The starting design is an antibody Fv that sits against the strands of a BrnT family toxin from the Rhizobium/Agrobacterium group. Every structure here is modelled, and any effect on binding is predicted by computation, not measured.

Target sequence: MKITFDETKRAKTLRERQLDMAHLTIDFFEHATVFEARDDRFMAIGEFDGLAVTVIFKFLGTEAISVISFRRASRKERTWI

Starting Fv: VH: QVQLVQSGAEVKETGESLNISCKVSGNDGSIAGISWVRQMPGNGLEWMGRIDPGFDSKNYRPSFQGHVTISADKSTSTAYLQWRSLKASDTAMYYCARNGLIYYVRRGKKTLEEIWGQGTMVTVSS VL: EIVMTQSPLTLPVTPGAPASISCRSSQSLLSFFGNDYLDWYLQKPGQSPQLLIYLASYRASGVPDRFSGSGSGTDFTLKISRVEAEDVGVYYCMQRLKGEDFGQGTRLEIK

In silico complex, binder last:
């Protein structure tokens, strides 16, 4: 399982939120609460470096995922950790 | 426990602007977005658009894009539907609906809580 | 946009009789994990719409078990095993896989 992302989006997220998509690991996704949503998007809610975070992603076939968004979890989202 | 309370009925003239609201009261920890649905007199339901803060997105039915604006204020838990210039064909009942994610992949749970506002009647005369 | 086509558009039913409403979508409503993003609603006279069935076949909380949904992909059916007077109203199917699109509605009437 490979974790991929748009490099421009990674740079913006790191600059604005101090969260680096490149630091996400398979272990995060394996322990997160995961939801299926419209447009074949998924939401993972879990802990990352002691922070409650939310990751929006898509599957790229069976071998990879594409991270679309990485942010701090909202108050409502934190109830799933 | 969660309710959607919409702003009151409106009587307007063509060309006027309008902002109607949908306030979410209560907090259930659910991850949900707000859809707006139009029902013209004597007609069926028509989706207008949705704002989904969890996905940092909003989407419009193409026929409404540019005619209406959907927005939300997270601090007041209120969604808005706005017209810059009303048309007579905007005469309708407008509903907001709150619904969350349907399926928890890791838990296998398939549960949907969906709550509708009471509706806001908008009457536009020439 | 996904075109949602219901039939019949008007359904007169004798009380106690079964009823069946068809809904067809112009595209498959199957998600990546194989869930059918198709819901059924009832709008009773003078009321907001209410959810009956979600993901094609799951009954919403409080919905009597005489309501059932079936189908997959592009063809879906709502069935009422025994129609009661309180079931009068307009039934809509709605897809929520890509945006939201309602069918035209089926008016259920007691004859």
């Amino acid at each position: 399982m490979k974790i991929t992302f748009d490099e421009t989006k990674r740079a913006k997220t790191l600059r604005e939120r101090q969260l680096d998509m490149a630091h996400l690991t398979i272990d995060f996704f394996e322990h997160a609460t995961v939801f299926e949503a419209r447009d074949d998007r998924f939401m993972a809610i879990g802990e990352f470096d002691g922070l409650a975070v939310t990751v929006i992603f898509k599957f790229l076939g069976t071998e990879a995922i594409s991270v679309i968004s990485f942010r701090r979890a909202s108050r409502k989202e934190r109830t799933w950790i | 426990q969660v309710q959607l309370v919409q702003s009151g009925a409106e009587v307007k003239e063509t060309g006027e602007s309008l902002n109607i609201s949908c306030k979410v009261s209560g907090n259930d920890g659910s991850i949900a977005g707000i859809s707006w649905v139009r029902q013209m007199p004597g007609n069926g339901l028509e989706w207008m658009g949705r704002i989904d803060p969890g996905f940092d997105s909003k989407n419009y039915r193409p026929s409404f894009q540019g005619h209406v604006t959907i927005s939300a204020d997270k601090s007041t838990s209120t969604a808005y539907l706005q017209w810059r210039s009303l048309k007579a064909s905007d005469t309708a009942m407008y509903y907001c609906a709150r619904n969350g994610l349907i399926y928890y992949v890791r838990r296998g749970k398939k549960t949907l809580e969906e709550i509708w506002g009471q509706g806001t009647m908008v009457t536009v005369s020439s | 946009e996904i075109v949602m086509t219901q039939s019949p558009l008007t359904l007169p039913v004798t009380p106690g009789a079964p009823a069946s409403i068809s809904c067809r979508s112009s595209q498959s409503l199957l998600s990546f994990f194989g869930n059918d993003y198709l819901d059924w609603y009832l709008q009773k006279p003078g009321q907001s719409p209410q959810l009956l069935i979600y993901l094609a076949s799951y009954r919403a909380s409080g919905v009597p078990d005489r309501f059932s949904g079936s189908g997959s992909g592009t063809d879906f059916t709502l069935k009422i095993s025994r129609v009661e007077a309180e079931d009068v109203g307009v039934y809509y199917c709605m897809q929520r896989l890509k945006g939201e699109d309602f069918g035209q509605g089926t008016r259920l009437e007691i004859k």

Numbering runs sequentially along each chain, and residues without a VH or VL label are the target's. CDR-H3 lies along the strand carrying Val34, Phe35 and Glu36, bonding to its backbone, while CDR-H2 covers Met43 and Ile56. CDR-L1 gathers around Glu36, Phe42 and Phe59, and CDR-L3 meets Arg38 and Asp39.

The first round is VL S31N, at a CDR-L1 serine that hydrogen-bonds to Glu36. Predicted binding is about the same, so the starting design remains the running best. The asparagine only grazes Asp40, and the pose shifts so that VH Ile102 replaces VH Tyr103 as the backbone partner of Glu36. That rearrangement may make up for the lost bond.

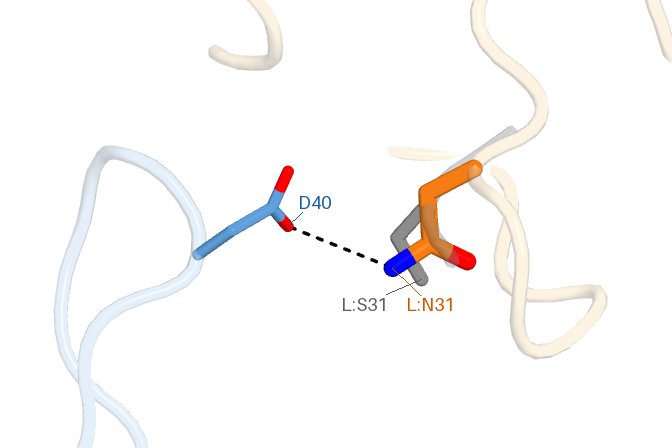
VL S31N near Asp40, with the old binder overlaid on the new pose, the old side chain gray, the new one orange and target residues blue. Dashes in these pictures mark polar contacts in a single prediction; a bond that most other predictions lack is treated as absent in the text.

Next comes VH F55M, where the CDR-H2 phenylalanine rests against Ala37, Arg41, Met43 and Ile56. The result is neither a better nor a poorer predicted binder and is set aside. Methionine keeps all those neighbors except Met43, and VH Asp56 gains a salt bridge to Lys9. A flexible nonpolar chain seems an adequate substitute for the ring.

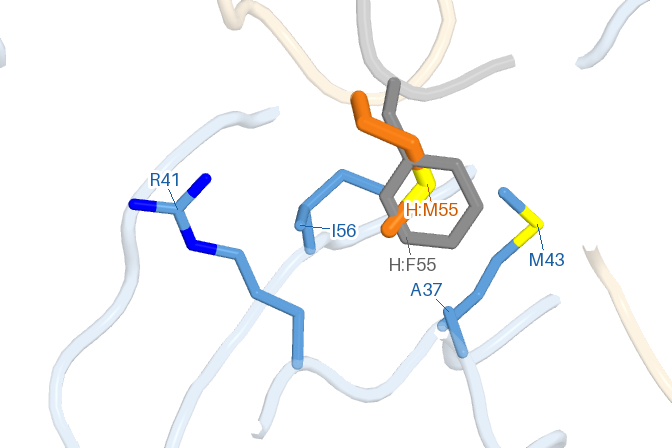
VH F55M with Ala37, Arg41, Met43 and Ile56.

Round 3 tries VH G54F next door, at a glycine whose backbone hydrogen-bonds to Arg71. This is a poorer predicted binder. The variant cannot be placed reliably on the target, so its contacts offer no explanation, though a rigid ring may be awkward to fit here.

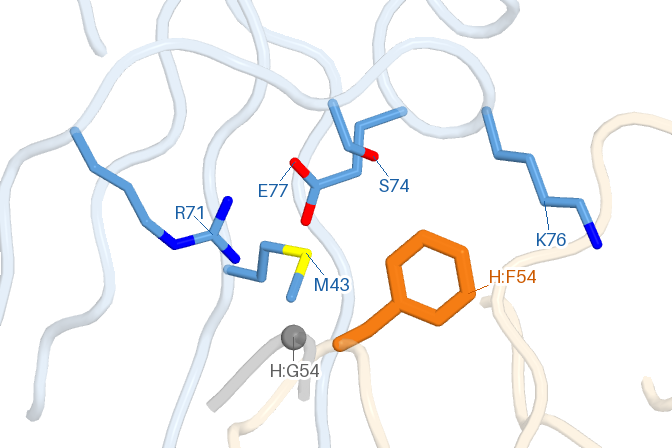
VH G54F with Met43, Arg71, Ser74, Lys76 and Glu77.

In round 4, VH Y104M replaces a CDR-H3 tyrosine lying against Phe35 and Trp80. The variant is a better predicted binder and becomes the running best. Methionine touches the same aromatic residues, so no new partner accounts for the gain. Its uncharged, flexible chain may simply fit their surface more comfortably.

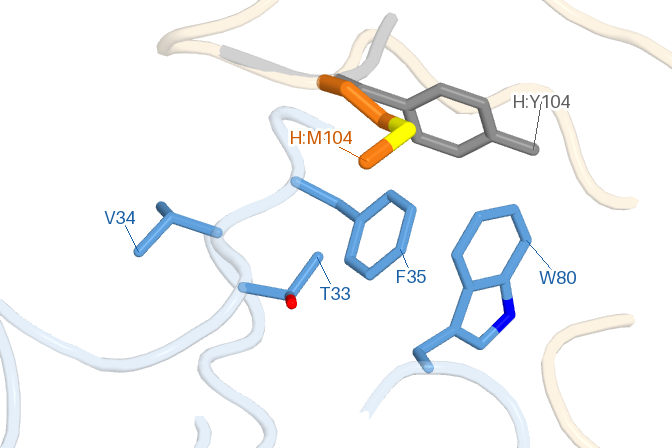
VH Y104M with Thr33, Val34, Phe35 and Trp80.

Round 5 is VL E100A, which removes a CDR-L3 glutamate that leans on Arg38 and forms a salt bridge with it. Out comes a far poorer predicted binder, with no dependable pose. Alanine cannot balance the charge of Arg38, which probably matters all the more because VH Arg50 and VL Arg96 crowd that same residue.

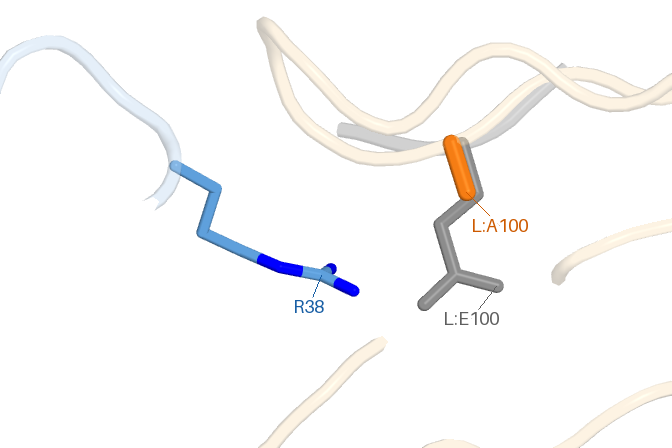
VL E100A beside Arg38, with the variant overlaid on the earlier design's pose.

VL Y37P follows, at a tyrosine that hydrogen-bonds to Glu36 and lies along Glu36, Ala37 and Arg38. It makes a poorer predicted binder. Proline has no lasting contact with the target, VL Phe33 loses its backbone bond to Glu36, and both VL Phe32 and VH Val105 leave Phe42. Besides removing the hydroxyl, proline probably distorts the surrounding backbone.

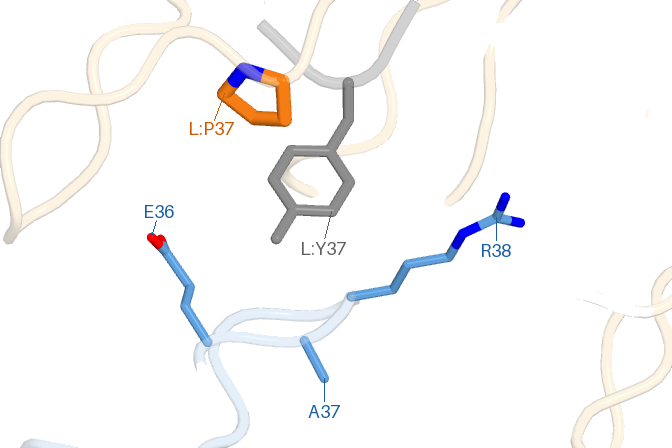
VL Y37P with Glu36, Ala37 and Arg38.

Round 7 tests VL L97Y, where the leucine and Asp39 are hydrogen-bonded backbone to backbone. As a predicted binder it is level with the running best, which stays in place. Tyrosine preserves that bond and adds one to Asp40, but some VL contacts with Phe59, Glu36 and Arg38 disappear. The gains and losses plausibly cancel.

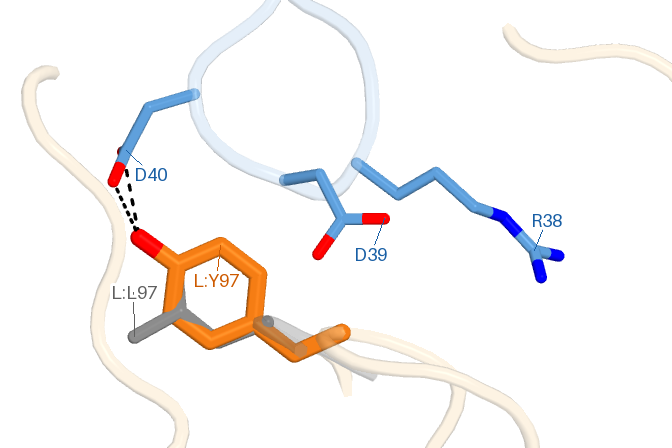
VL L97Y with Arg38, Asp39 and Asp40.

For round 8 the mutation is VL R96Y, at an arginine that presses against Arg38, positive charge beside positive charge. This gives a better predicted binder, and the running best now carries it along with VH Y104M. Tyrosine still lies against Arg38, and VL Lys98 picks up a salt bridge to Asp40. The likely benefit is keeping the contact while removing the repulsion.

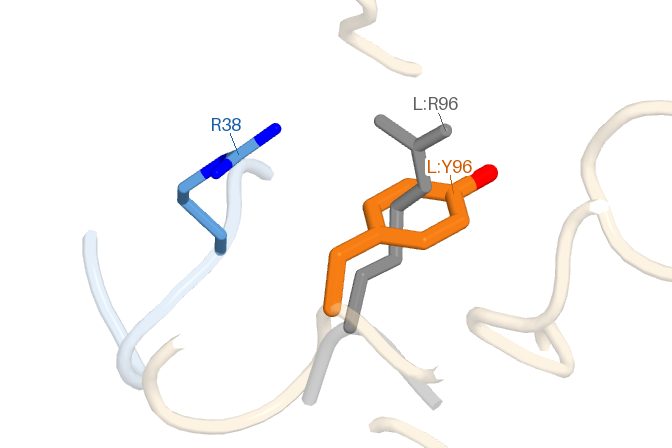
VL R96Y beside Arg38.

Round 9 makes VH N27S in CDR-H1, where the asparagine just brushes Arg75. Predicted binding hardly moves, and the mutation is not kept. Serine has no consistent partner, and a salt bridge from VH Glu113 to Lys76 drops out. Both contacts appear peripheral.

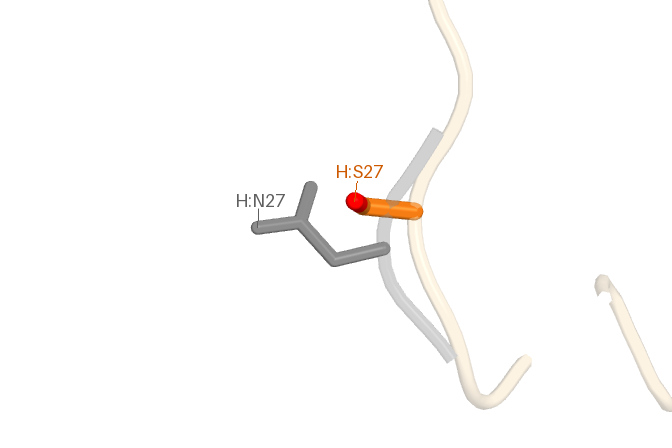
VH N27S, with the old binder overlaid on the new pose and no target residue near enough to draw.

Round 10 brings VH R106F, at a CDR-H3 arginine that hydrogen-bonds to the backbone of Phe29, Glu30 and Ala32. The variant is a comparable predicted binder, leaving the running best unchanged. Phenylalanine makes no steady contact, and the bridge from VL Lys98 to Asp40 is lost. The arginine's bonds evidently can be spared in this variant.

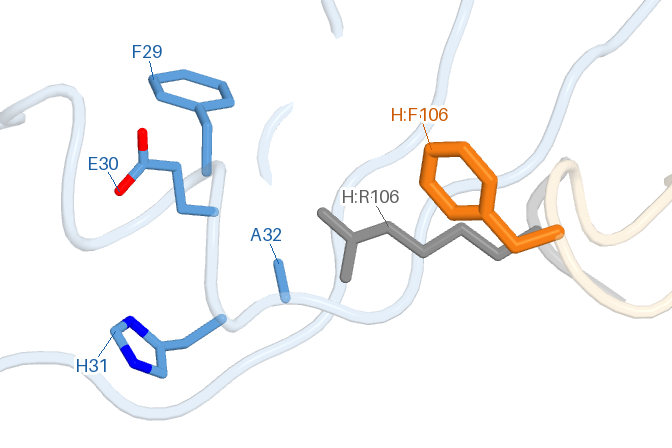
VH R106F with Phe29, Glu30, His31 and Ala32.

Round 11 returns to the glutamate paired with Arg38, this time as VL E100Y. It is a much poorer predicted binder, and its placement on the target is uncertain. With both a small and a large neutral replacement faring badly, the negative charge looks like the important feature, even after VL Arg96 is gone.

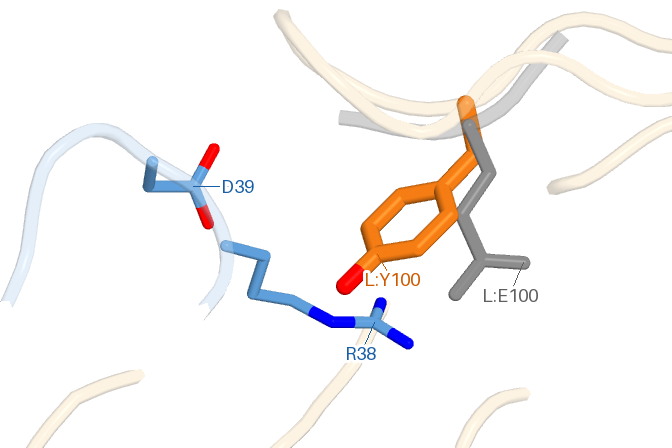
VL E100Y near Arg38 and Asp39, with the variant overlaid on the earlier design's pose.

In round 12, VH R106L again replaces the arginine bonded to the backbone of Phe29, Glu30 and Ala32. Here the result is a poorer predicted binder. Leucine finds no stable partner, VH Asn99 loses a hydrogen bond to Arg38, and VH Tyr103 loses some contact with Glu36. Phenylalanine gave up the arginine's bonds too, so their loss cannot be the whole story; leucine may disturb the rest of the loop more.

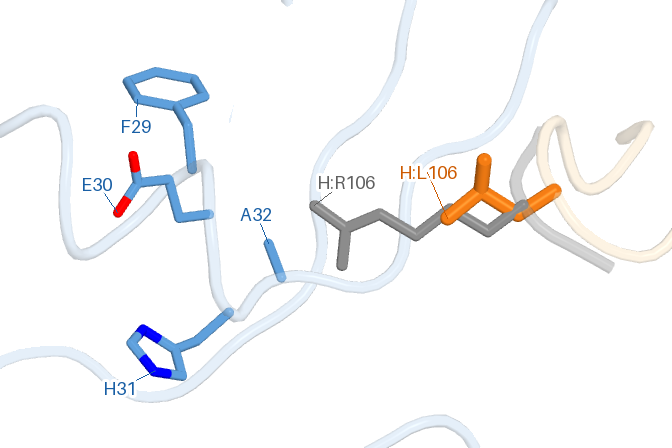
VH R106L with Phe29, Glu30, His31 and Ala32.

Round 13 is VL F33S, at a phenylalanine that touches Glu36 and Phe42 and bonds to Glu36 through its backbone. The mutation yields a poorer predicted binder. Serine still hydrogen-bonds to Glu36 and touches Phe42, and new hydrogen bonds form nearby, but the salt bridges to Lys76 and Asp40 vanish. The extra polar contacts probably cannot replace the surface a ring buries.

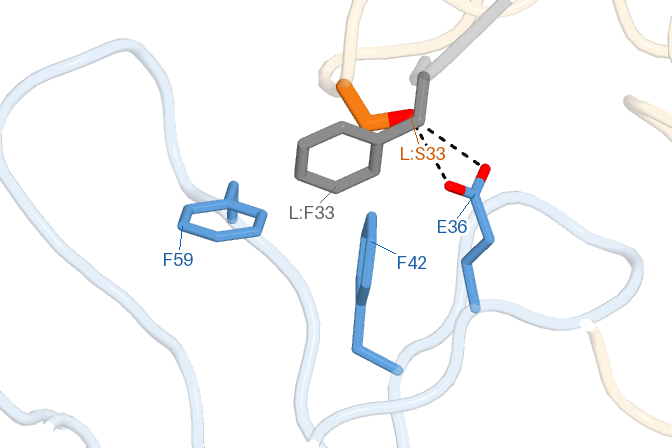
VL F33S with Glu36, Phe42 and Phe59.

Round 14 tries VH G54R, at the glycine whose backbone bonds to Arg71. A better predicted binder results, and it takes over as the running best. Arginine keeps the backbone bond but gains no clear partner, while the links from VH Asn99 to Arg38 and VL Lys98 to Asp40 are lost. The contacts do not explain the improvement. A flexible polar chain may suit a spot where phenylalanine did not, although that was tried on an earlier design.

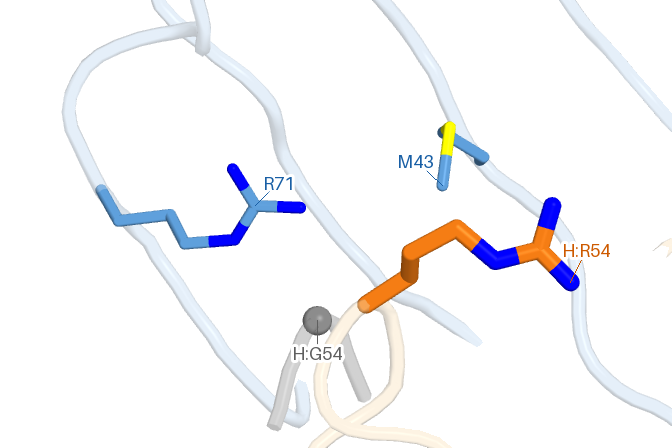
VH G54R with Met43 and Arg71.

Next is VH Y103R, where the tyrosine lies against Glu36 and pairs with it backbone to backbone. This is a far poorer predicted binder. Arginine only skims Val34 and Phe35, the backbone pairing is gone, and VL Phe33 also loses its bond to Glu36. A positive charge might seem attractive near a glutamate, but here it apparently pulls the loop out of alignment with the strand.

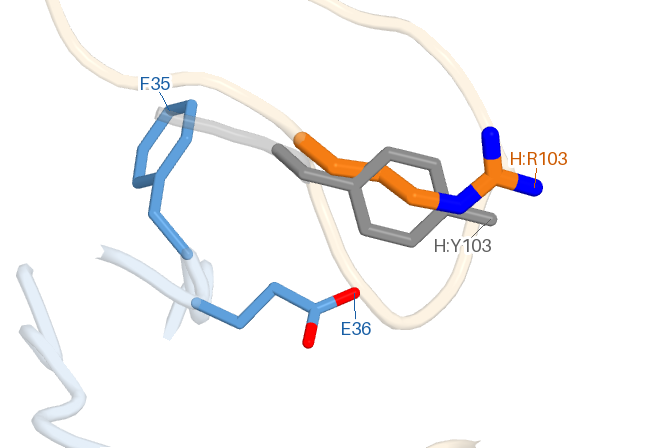
VH Y103R with Phe35 and Glu36.

Round 16 makes VH L101V, at a leucine that by now only grazes Ala37. The variant comes out a poorer predicted binder. Valine has no persistent target contact, and nothing else changes noticeably. So small a loss hardly explains the outcome, and the leucine may instead help shape CDR-H3.

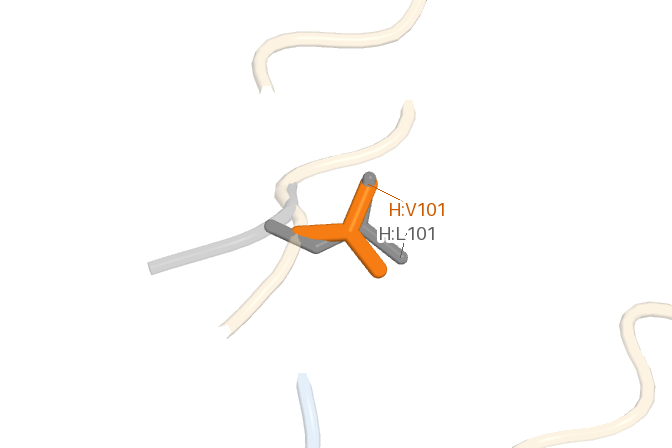
VH L101V, with no target residue near enough to draw.

Round 17 is VH M104R, at the methionine resting on Thr33, Phe35 and Trp80. It produces a much poorer predicted binder. Arginine reaches the same residues, while VH Leu101 replaces VH Ile102 against Phe35. Since tyrosine, methionine and arginine all touch this patch, chemistry probably separates them, with a charge being costly on a largely nonpolar surface.

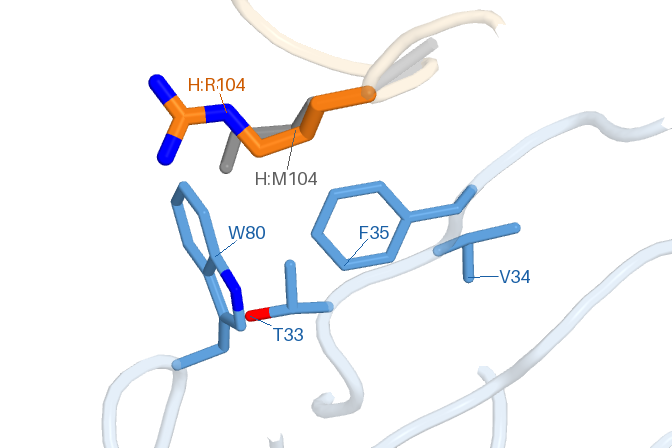
VH M104R with Thr33, Val34, Phe35 and Trp80.

The best design overall is the one from round 14, combining VH Y104M, VL R96Y and VH G54R. It is a far better predicted binder than the start, and its interface is modelled with confidence.

Final Fv: VH: QVQLVQSGAEVKETGESLNISCKVSGNDGSIAGISWVRQMPGNGLEWMGRIDPRFDSKNYRPSFQGHVTISADKSTSTAYLQWRSLKASDTAMYYCARNGLIYMVRRGKKTLEEIWGQGTMVTVSS VL: EIVMTQSPLTLPVTPGAPASISCRSSQSLLSFFGNDYLDWYLQKPGQSPQLLIYLASYRASGVPDRFSGSGSGTDFTLKISRVEAEDVGVYYCMQYLKGEDFGQGTRLEIK

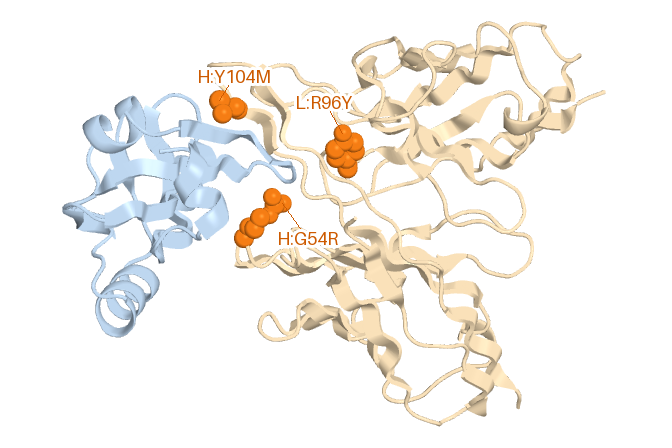
The whole final complex, with the target pale blue, the binder pale orange and side chains that differ from the start as orange spheres.

For this target, the predictions favor a binder that follows the strand from Val34 to Arg38. VH Tyr103 and VH Val105 supply the backbone pairing, with VH Met104 between them offering a flexible, nonpolar side chain to Phe35 and Trp80. Arg38 is best met by a negative charge at VL Glu100 and a neutral ring at VL Tyr96. Glu36 takes hydrogen bonds from CDR-L1, where VL Tyr37 and the ring of VL Phe33, beside Phe42, are worth keeping.

In CDR-H2, the predictions accept phenylalanine or methionine at VH position 55 and prefer arginine at VH position 54, for reasons that remain unclear. They also favor keeping VH Leu101, and leave more freedom at VH position 27 and VL positions 31 and 97. What they discourage is neutralizing VL Glu100, putting arginine at VH position 103 or 104 or VL position 96, and introducing proline at VL position 37, phenylalanine at VH position 54 or leucine at VH position 106.